Student: The target is an HTH cro/C1-type domain-containing protein, with this sequence: MAIRISLDEVMERSGVSVSGLAERIGITAANLSILKNNRARAVRFSTLSAICRELGCQPGDLLRFVPDAEGPQVGGAEDGD

The starting binder is an antibody Fv: VH: QVQLVQSGAEVKKPGSSVKVSCKASGGTFNNNHFSWVRQAPGQGLEWMGWITLFSGNANYAQKFQGRVIITADESSNTAYMELNSLKSEDTAVYYCAKPVWTASGKGGKYVYDGFEIWGQGTMVTVSS VL: DIVLTQTPLSLPVSLGDQASISCRSSQSLLDPDGTNWLHWYLQKPGQSPKLLIYKASKRASGVPDRFSGSGSGTDFTLKISRVEAEDLGVYFCSQNLHFNSKTFGAGTKLELK

Where does it sit?

Tutor: Against a mostly helical surface and its connecting loops. Every structure and outcome here is computed, and none is confirmed by experiment. Numbering runs sequentially along each chain, with no antibody scheme. Binder residues are marked VH or VL; unmarked ones are the target's.

Student: Take VH N57T + VL L97N. VH Asn57, in CDR-H2, grazes Arg53 and Glu54, while VL Leu97, in CDR-L3, hydrogen-bonds to Ser17 through its backbone. Does the pair improve, impair or maintain binding?

Tutor: It likely impairs it, so the start remains the running best. The variant has no reliable modelled placement, and neither mutation can be singled out.

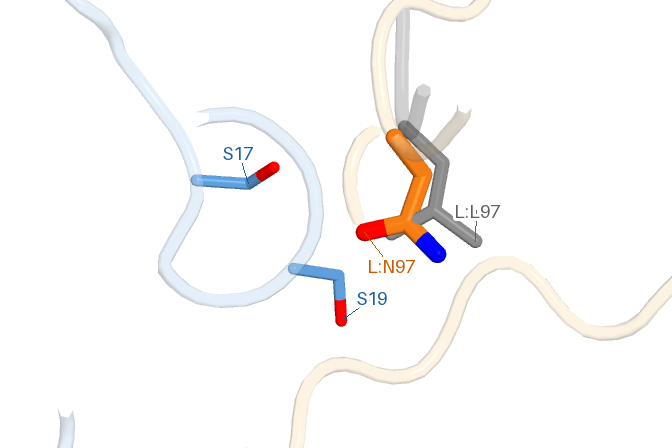
VL L97N near target Ser17 and Ser19, with the old side chain gray, the new one orange and target residues blue. Each close-up shows one of several predicted models, with close polar atoms joined by dashes; the text follows the consensus of the predictions, so the two can differ.

Student: VL Asp33, in CDR-L1, touches Val18 and forms a salt bridge with Lys36. Is VL D33S a gain-of-binding variant?

Tutor: No, it is predicted to lose heavily. The pose becomes uncertain, but serine cannot form a salt bridge, so the charge probably matters.

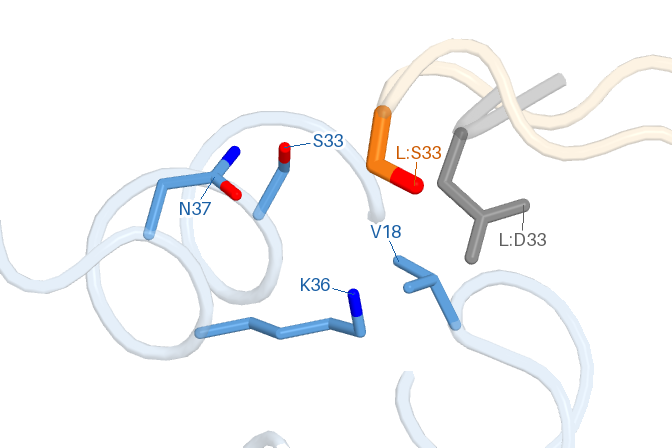
VL D33S with target Val18, Ser33, Lys36 and Asn37.

Student: Nearby, VL Asp31 rests against Val18 and hydrogen-bonds to Ser19 and the backbone of both. Is VL D31N harmful or helpful?

Tutor: Very harmful in the prediction, again without a dependable pose. Asparagine keeps the size but loses the charge and swaps an acceptor for a donor. Backbone NH groups at the start of a helix often favor a carboxylate, which may be the reason.

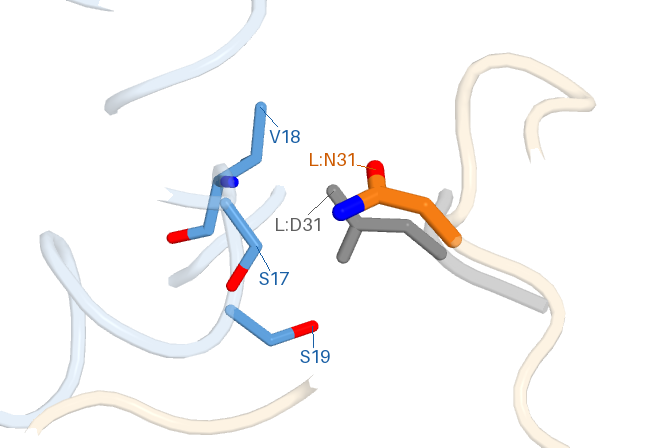
VL D31N laid onto the earlier design's pose, with target Ser17, Val18 and Ser19.

Student: VH Asn32, in CDR-H1, only brushes Leu55 and Gly56. What is your estimate for VH N32P?

Tutor: It likely improves binding and becomes the running best. The proline settles against Gly56. VH Asn31 gains a hydrogen bond to the Arg13 backbone, VH His33 gains one to Ser14, and VL Phe99 reaches Leu21, though VH Trp101 leaves Glu12. Proline may stiffen the loop in a useful shape.

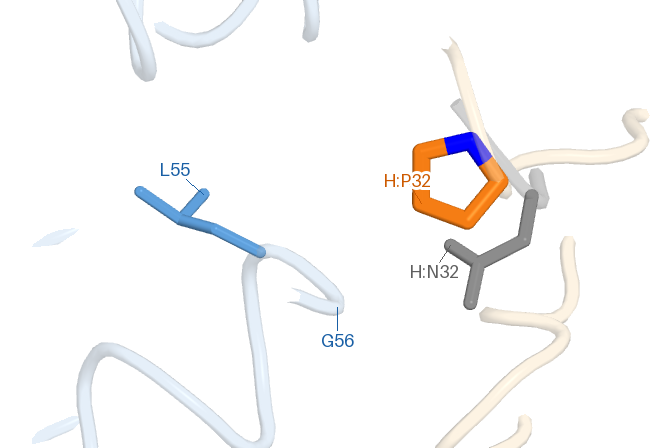
VH N32P with target Leu55 and Gly56.

Student: VH His33 now hydrogen-bonds to Ser14 and lies against it and Leu55. Does VH H33Y gain binding?

Tutor: No, the predicted loss is large. Tyrosine still touches Ser14, but the hydrogen bond and Leu55 contact go. VH Pro32 and VH Phe54 also leave Gly56, suggesting that the bigger ring displaces its neighbors.

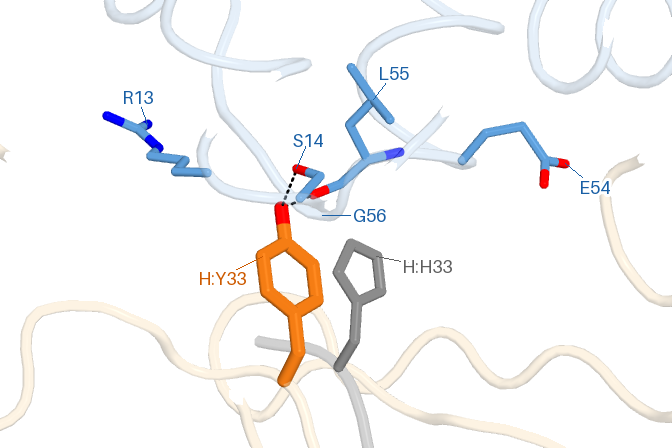
VH H33Y with target Arg13, Ser14, Glu54, Leu55 and Gly56.

Student: VH Phe54, in CDR-H2, covers Gly56. Does VH F54I hurt or help?

Tutor: It is expected to hurt. Isoleucine still meets Gly56, but a flat ring may suit the exposed backbone of a glycine better than a branched chain does.

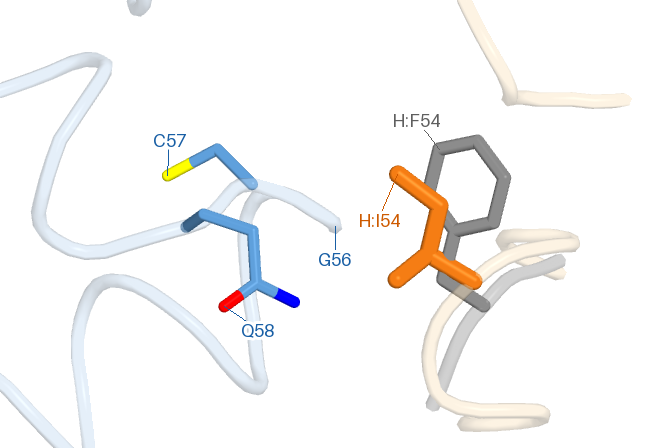
VH F54I with target Gly56, Cys57 and Gln58.

Student: VH Asn31 bonds to the Arg13 backbone, and VH Thr52 leans on Gly56. How would you estimate VH N31S + VH T52S?

Tutor: The pair likely impairs binding greatly. Both serines only skim those partners, and VH Ser55 loses its hydrogen bond to the Arg53 backbone. The smaller side chains may fall short, though their shares are unknown.

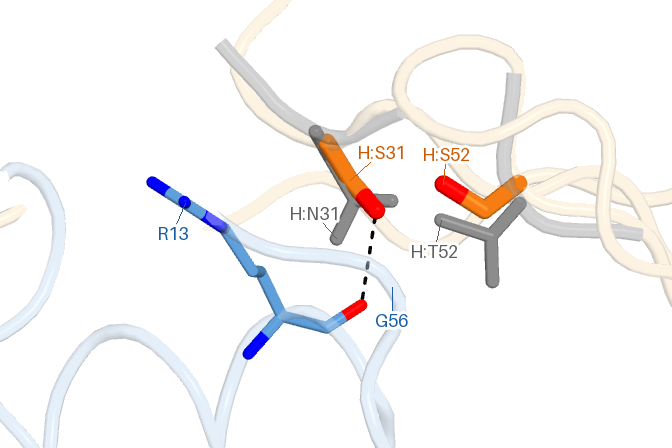
VH T52S and VH N31S with target Arg13 and Gly56, the old binder laid onto the new pose.

Student: Back to VL Leu97 and its backbone bond to Ser17. Would VL L97K count as a gain?

Tutor: No, it loses predicted binding. That bond survives, so the contacts don't explain the result. Both polar replacements appear in poorer variants, hinting that leucine supports the loop.

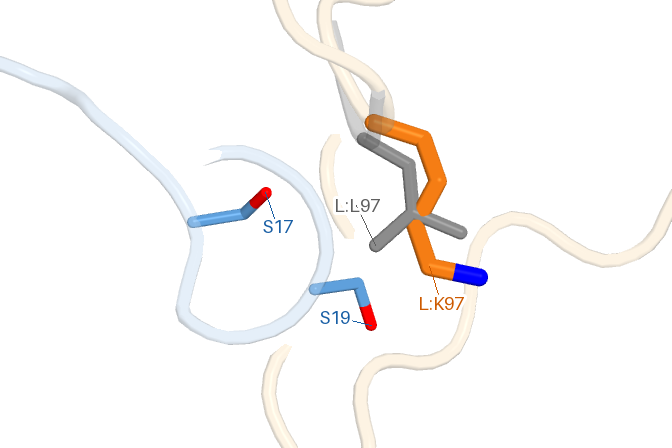
VL L97K with target Ser17 and Ser19.

Student: VL Phe99, also in CDR-L3, contacts Val16, Gly20, Leu21, Arg24 and Glu54. Is VL F99L harmful or helpful?

Tutor: Helpful, as modelled, and it joins the running best. Leucine keeps those partners except Glu54, and VL Asp31 now touches Ser17. A smaller aliphatic side chain seems to fit this largely nonpolar hollow more comfortably.

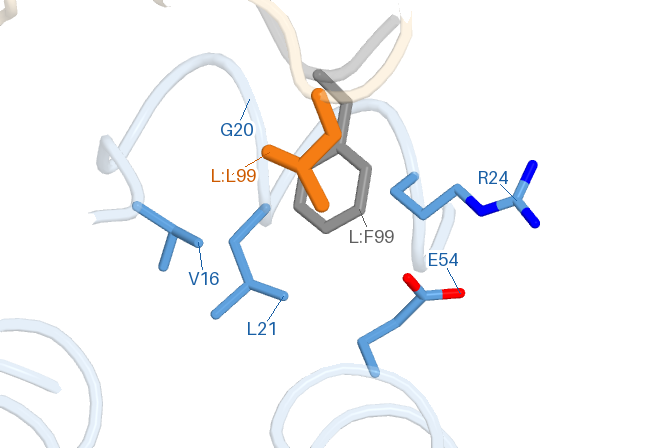
VL F99L with target Val16, Gly20, Leu21, Arg24 and Glu54.

Student: VL Trp37, in the framework, spans Gly15, Val16 and Ser17, and VL Leu99 occupies that hollow. Does VL W37F + VL L99F improve, impair or maintain binding?

Tutor: It likely impairs it. VL Phe37 misses Gly15, while VL Phe99 keeps the leucine's partners. Undoing the previous gain could account for the drop, so the tryptophan's own worth remains uncertain.

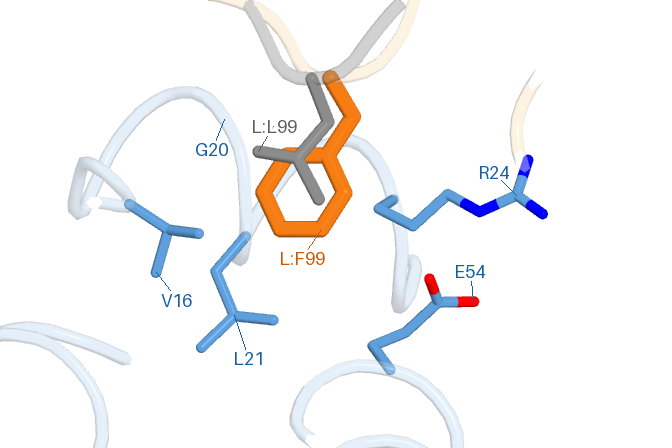
VL L99F with target Val16, Gly20, Leu21, Arg24 and Glu54.

Student: VH Ser55, in CDR-H2, sits against Arg53 and hydrogen-bonds to its backbone. Should VH S55D be considered a gain?

Tutor: No, a steep loss is predicted. Aspartate makes no lasting target contact, and VH Thr52 loses a hydrogen bond to the Glu54 backbone. Despite the nearby arginine, this spot probably needs a small hydroxyl that can donate to a carbonyl.

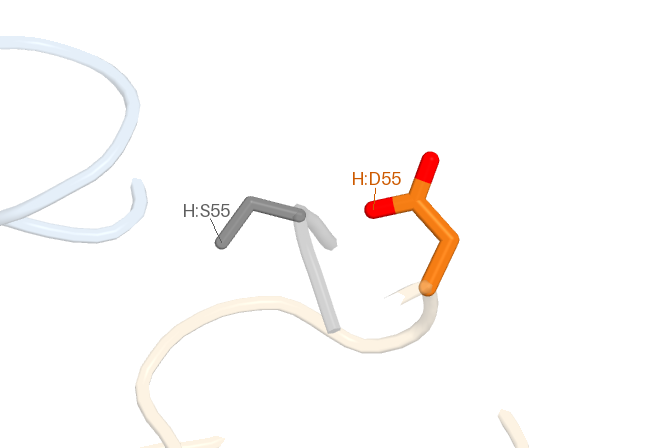
VH S55D, the old binder laid onto the new pose, with no target residue near enough to draw.

Student: VH Asn57 now touches Arg53 and hydrogen-bonds to Glu54. VL Pro32, in CDR-L1, grazes Ser19 and Ala29. Is VH N57S + VL P32V harmful or helpful?

Tutor: The prediction says helpful, and both enter the running best. VH Ser57 keeps those contacts and adds a hydrogen bond to Arg24, while VL Val32 nestles against Val18 and Ala29. Either the polar link or the nonpolar packing could be responsible, or both.

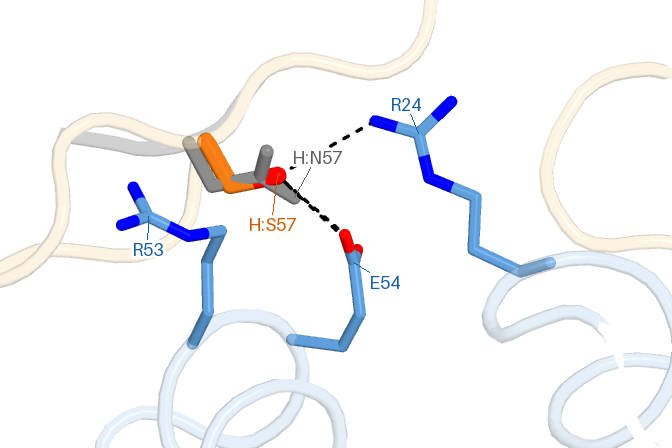
VH N57S with target Arg24, Arg53 and Glu54.

Student: With VL Val32 against Val18 and Ala29, what do you estimate for VL V32I?

Tutor: It likely maintains binding, and the running best keeps valine. Isoleucine also reaches Ala30, but that extra touch apparently adds little.

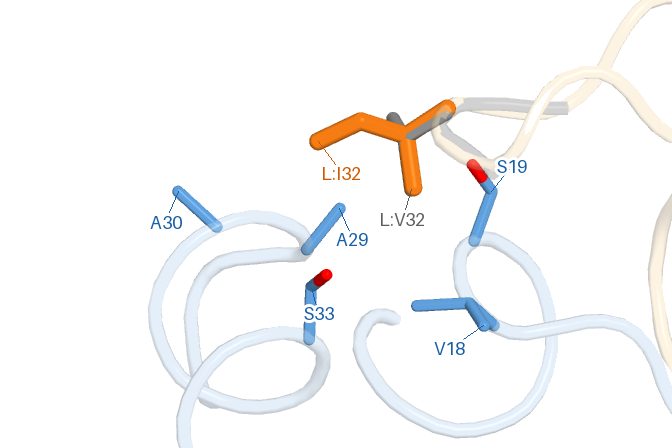
VL V32I with target Val18, Ser19, Ala29, Ala30 and Ser33.

Student: VH Ser57 bonds to Arg24 and Glu54 and touches Arg53. VH Lys109, in CDR-H3, hardly reaches Glu9. Does VH S57F + VH K109P gain binding?

Tutor: No, it is computed to lose binding. The proline contacts Glu9, and the phenylalanine keeps Arg53 but cannot make the serine's hydrogen bonds. VH His33 also loses its bond to Ser14. Those missing bonds are a plausible cause, though neither mutation is isolated.

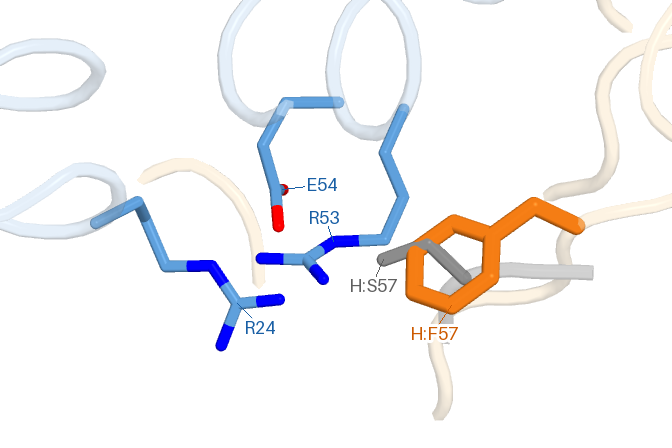
VH S57F with target Arg24, Arg53 and Glu54.

Student: VH Ser55 still holds the Arg53 backbone. Does VH S55R harm or help the complex?

Tutor: It harms it badly in the model. Arginine finds no stable partner, VH Thr52 loses its bond to Glu54, VH Ser57 its bond to Arg24, and VH Trp50 its contact with Val16. With both charges faring poorly, size and hydrogen-bond geometry seem the likelier issue.

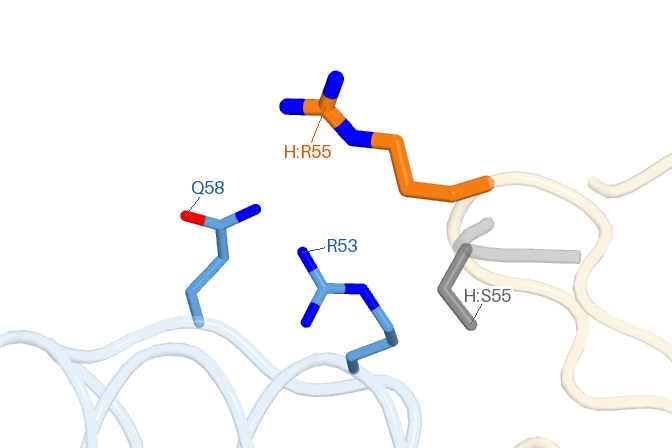
VH S55R with target Arg53 and Gln58.

Student: VH Leu53, in CDR-H2, has no persistent contact with the target. Does VH L53M improve, impair or maintain binding?

Tutor: It likely maintains it, so leucine stays. Methionine doesn't engage the target either, which fits a mild swap away from the contact surface.

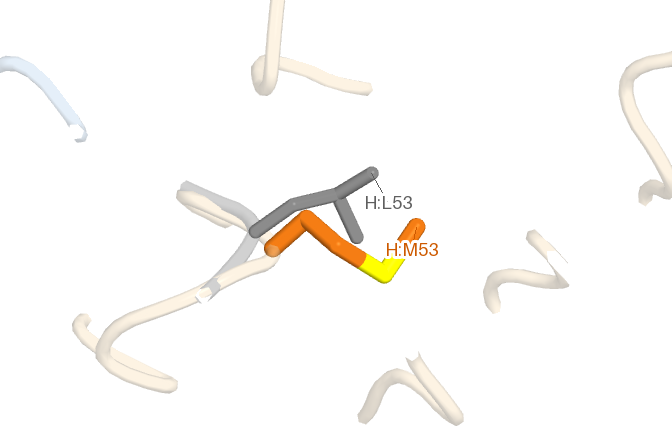
VH L53M, with no target residue near enough to draw.

Student: VH Ser55 bonds to the Arg53 backbone, and VH Asn59 to Arg24 and Glu54. Is VH S55I + VH N59D a gain-of-binding variant?

Tutor: No, predicted binding falls. Isoleucine touches Arg53 without the hydrogen bond. Aspartate forms a salt bridge with Arg24 but sits near the like charge of Glu54, and VH Ser57 loses its bonds to both. Lost bonds and repulsion may outweigh the salt bridge, though the mutations can't be separated.

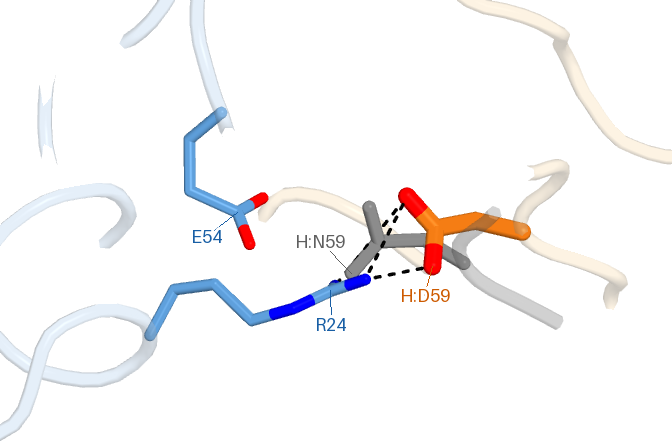
VH N59D with target Arg24 and Glu54.

Student: Which design comes out best overall?

Tutor: The one carrying VH N32P + VH N57S + VL P32V + VL F99L. It is predicted to bind far better than the start, with a confidently modelled interface: VH: QVQLVQSGAEVKKPGSSVKVSCKASGGTFNNPHFSWVRQAPGQGLEWMGWITLFSGSANYAQKFQGRVIITADESSNTAYMELNSLKSEDTAVYYCAKPVWTASGKGGKYVYDGFEIWGQGTMVTVSS VL: DIVLTQTPLSLPVSLGDQASISCRSSQSLLDVDGTNWLHWYLQKPGQSPKLLIYKASKRASGVPDRFSGSGSGTDFTLKISRVEAEDLGVYFCSQNLHLNSKTFGAGTKLELK

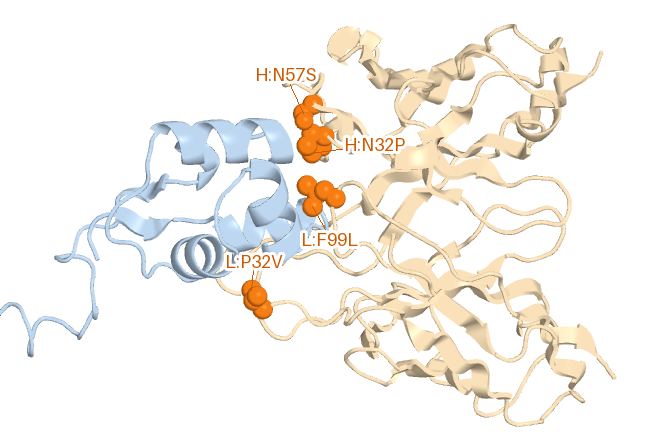
The whole final complex, target pale blue and binder pale orange, with side chains that differ from the start as orange spheres.

Student: So what does this target want from a binder?

Tutor: On VL, the predictions favor aspartates at 31 and 33, facing the Val18 and Ser19 backbone and Lys36. They prefer leucine to phenylalanine at 99, against Val16, Gly20 and Leu21, and leucine to lysine at 97. Valine and isoleucine serve equally at VL 32. VL Trp37 covers Gly15 to Ser17, though its evidence comes only from a paired change.

On VH, they favor proline at 32 and an aromatic ring at 54, both against Gly56, with histidine at 33 for Ser14 and serine at 55 for the Arg53 backbone. Paired changes point more tentatively to neutral polar side chains at VH 57 and 59, facing Arg24 and Glu54, and to keeping VH Asn31 and VH Thr52.

They disfavor neutralizing either VL aspartate, enlarging VH His33, and putting bulk or charge at VH 55.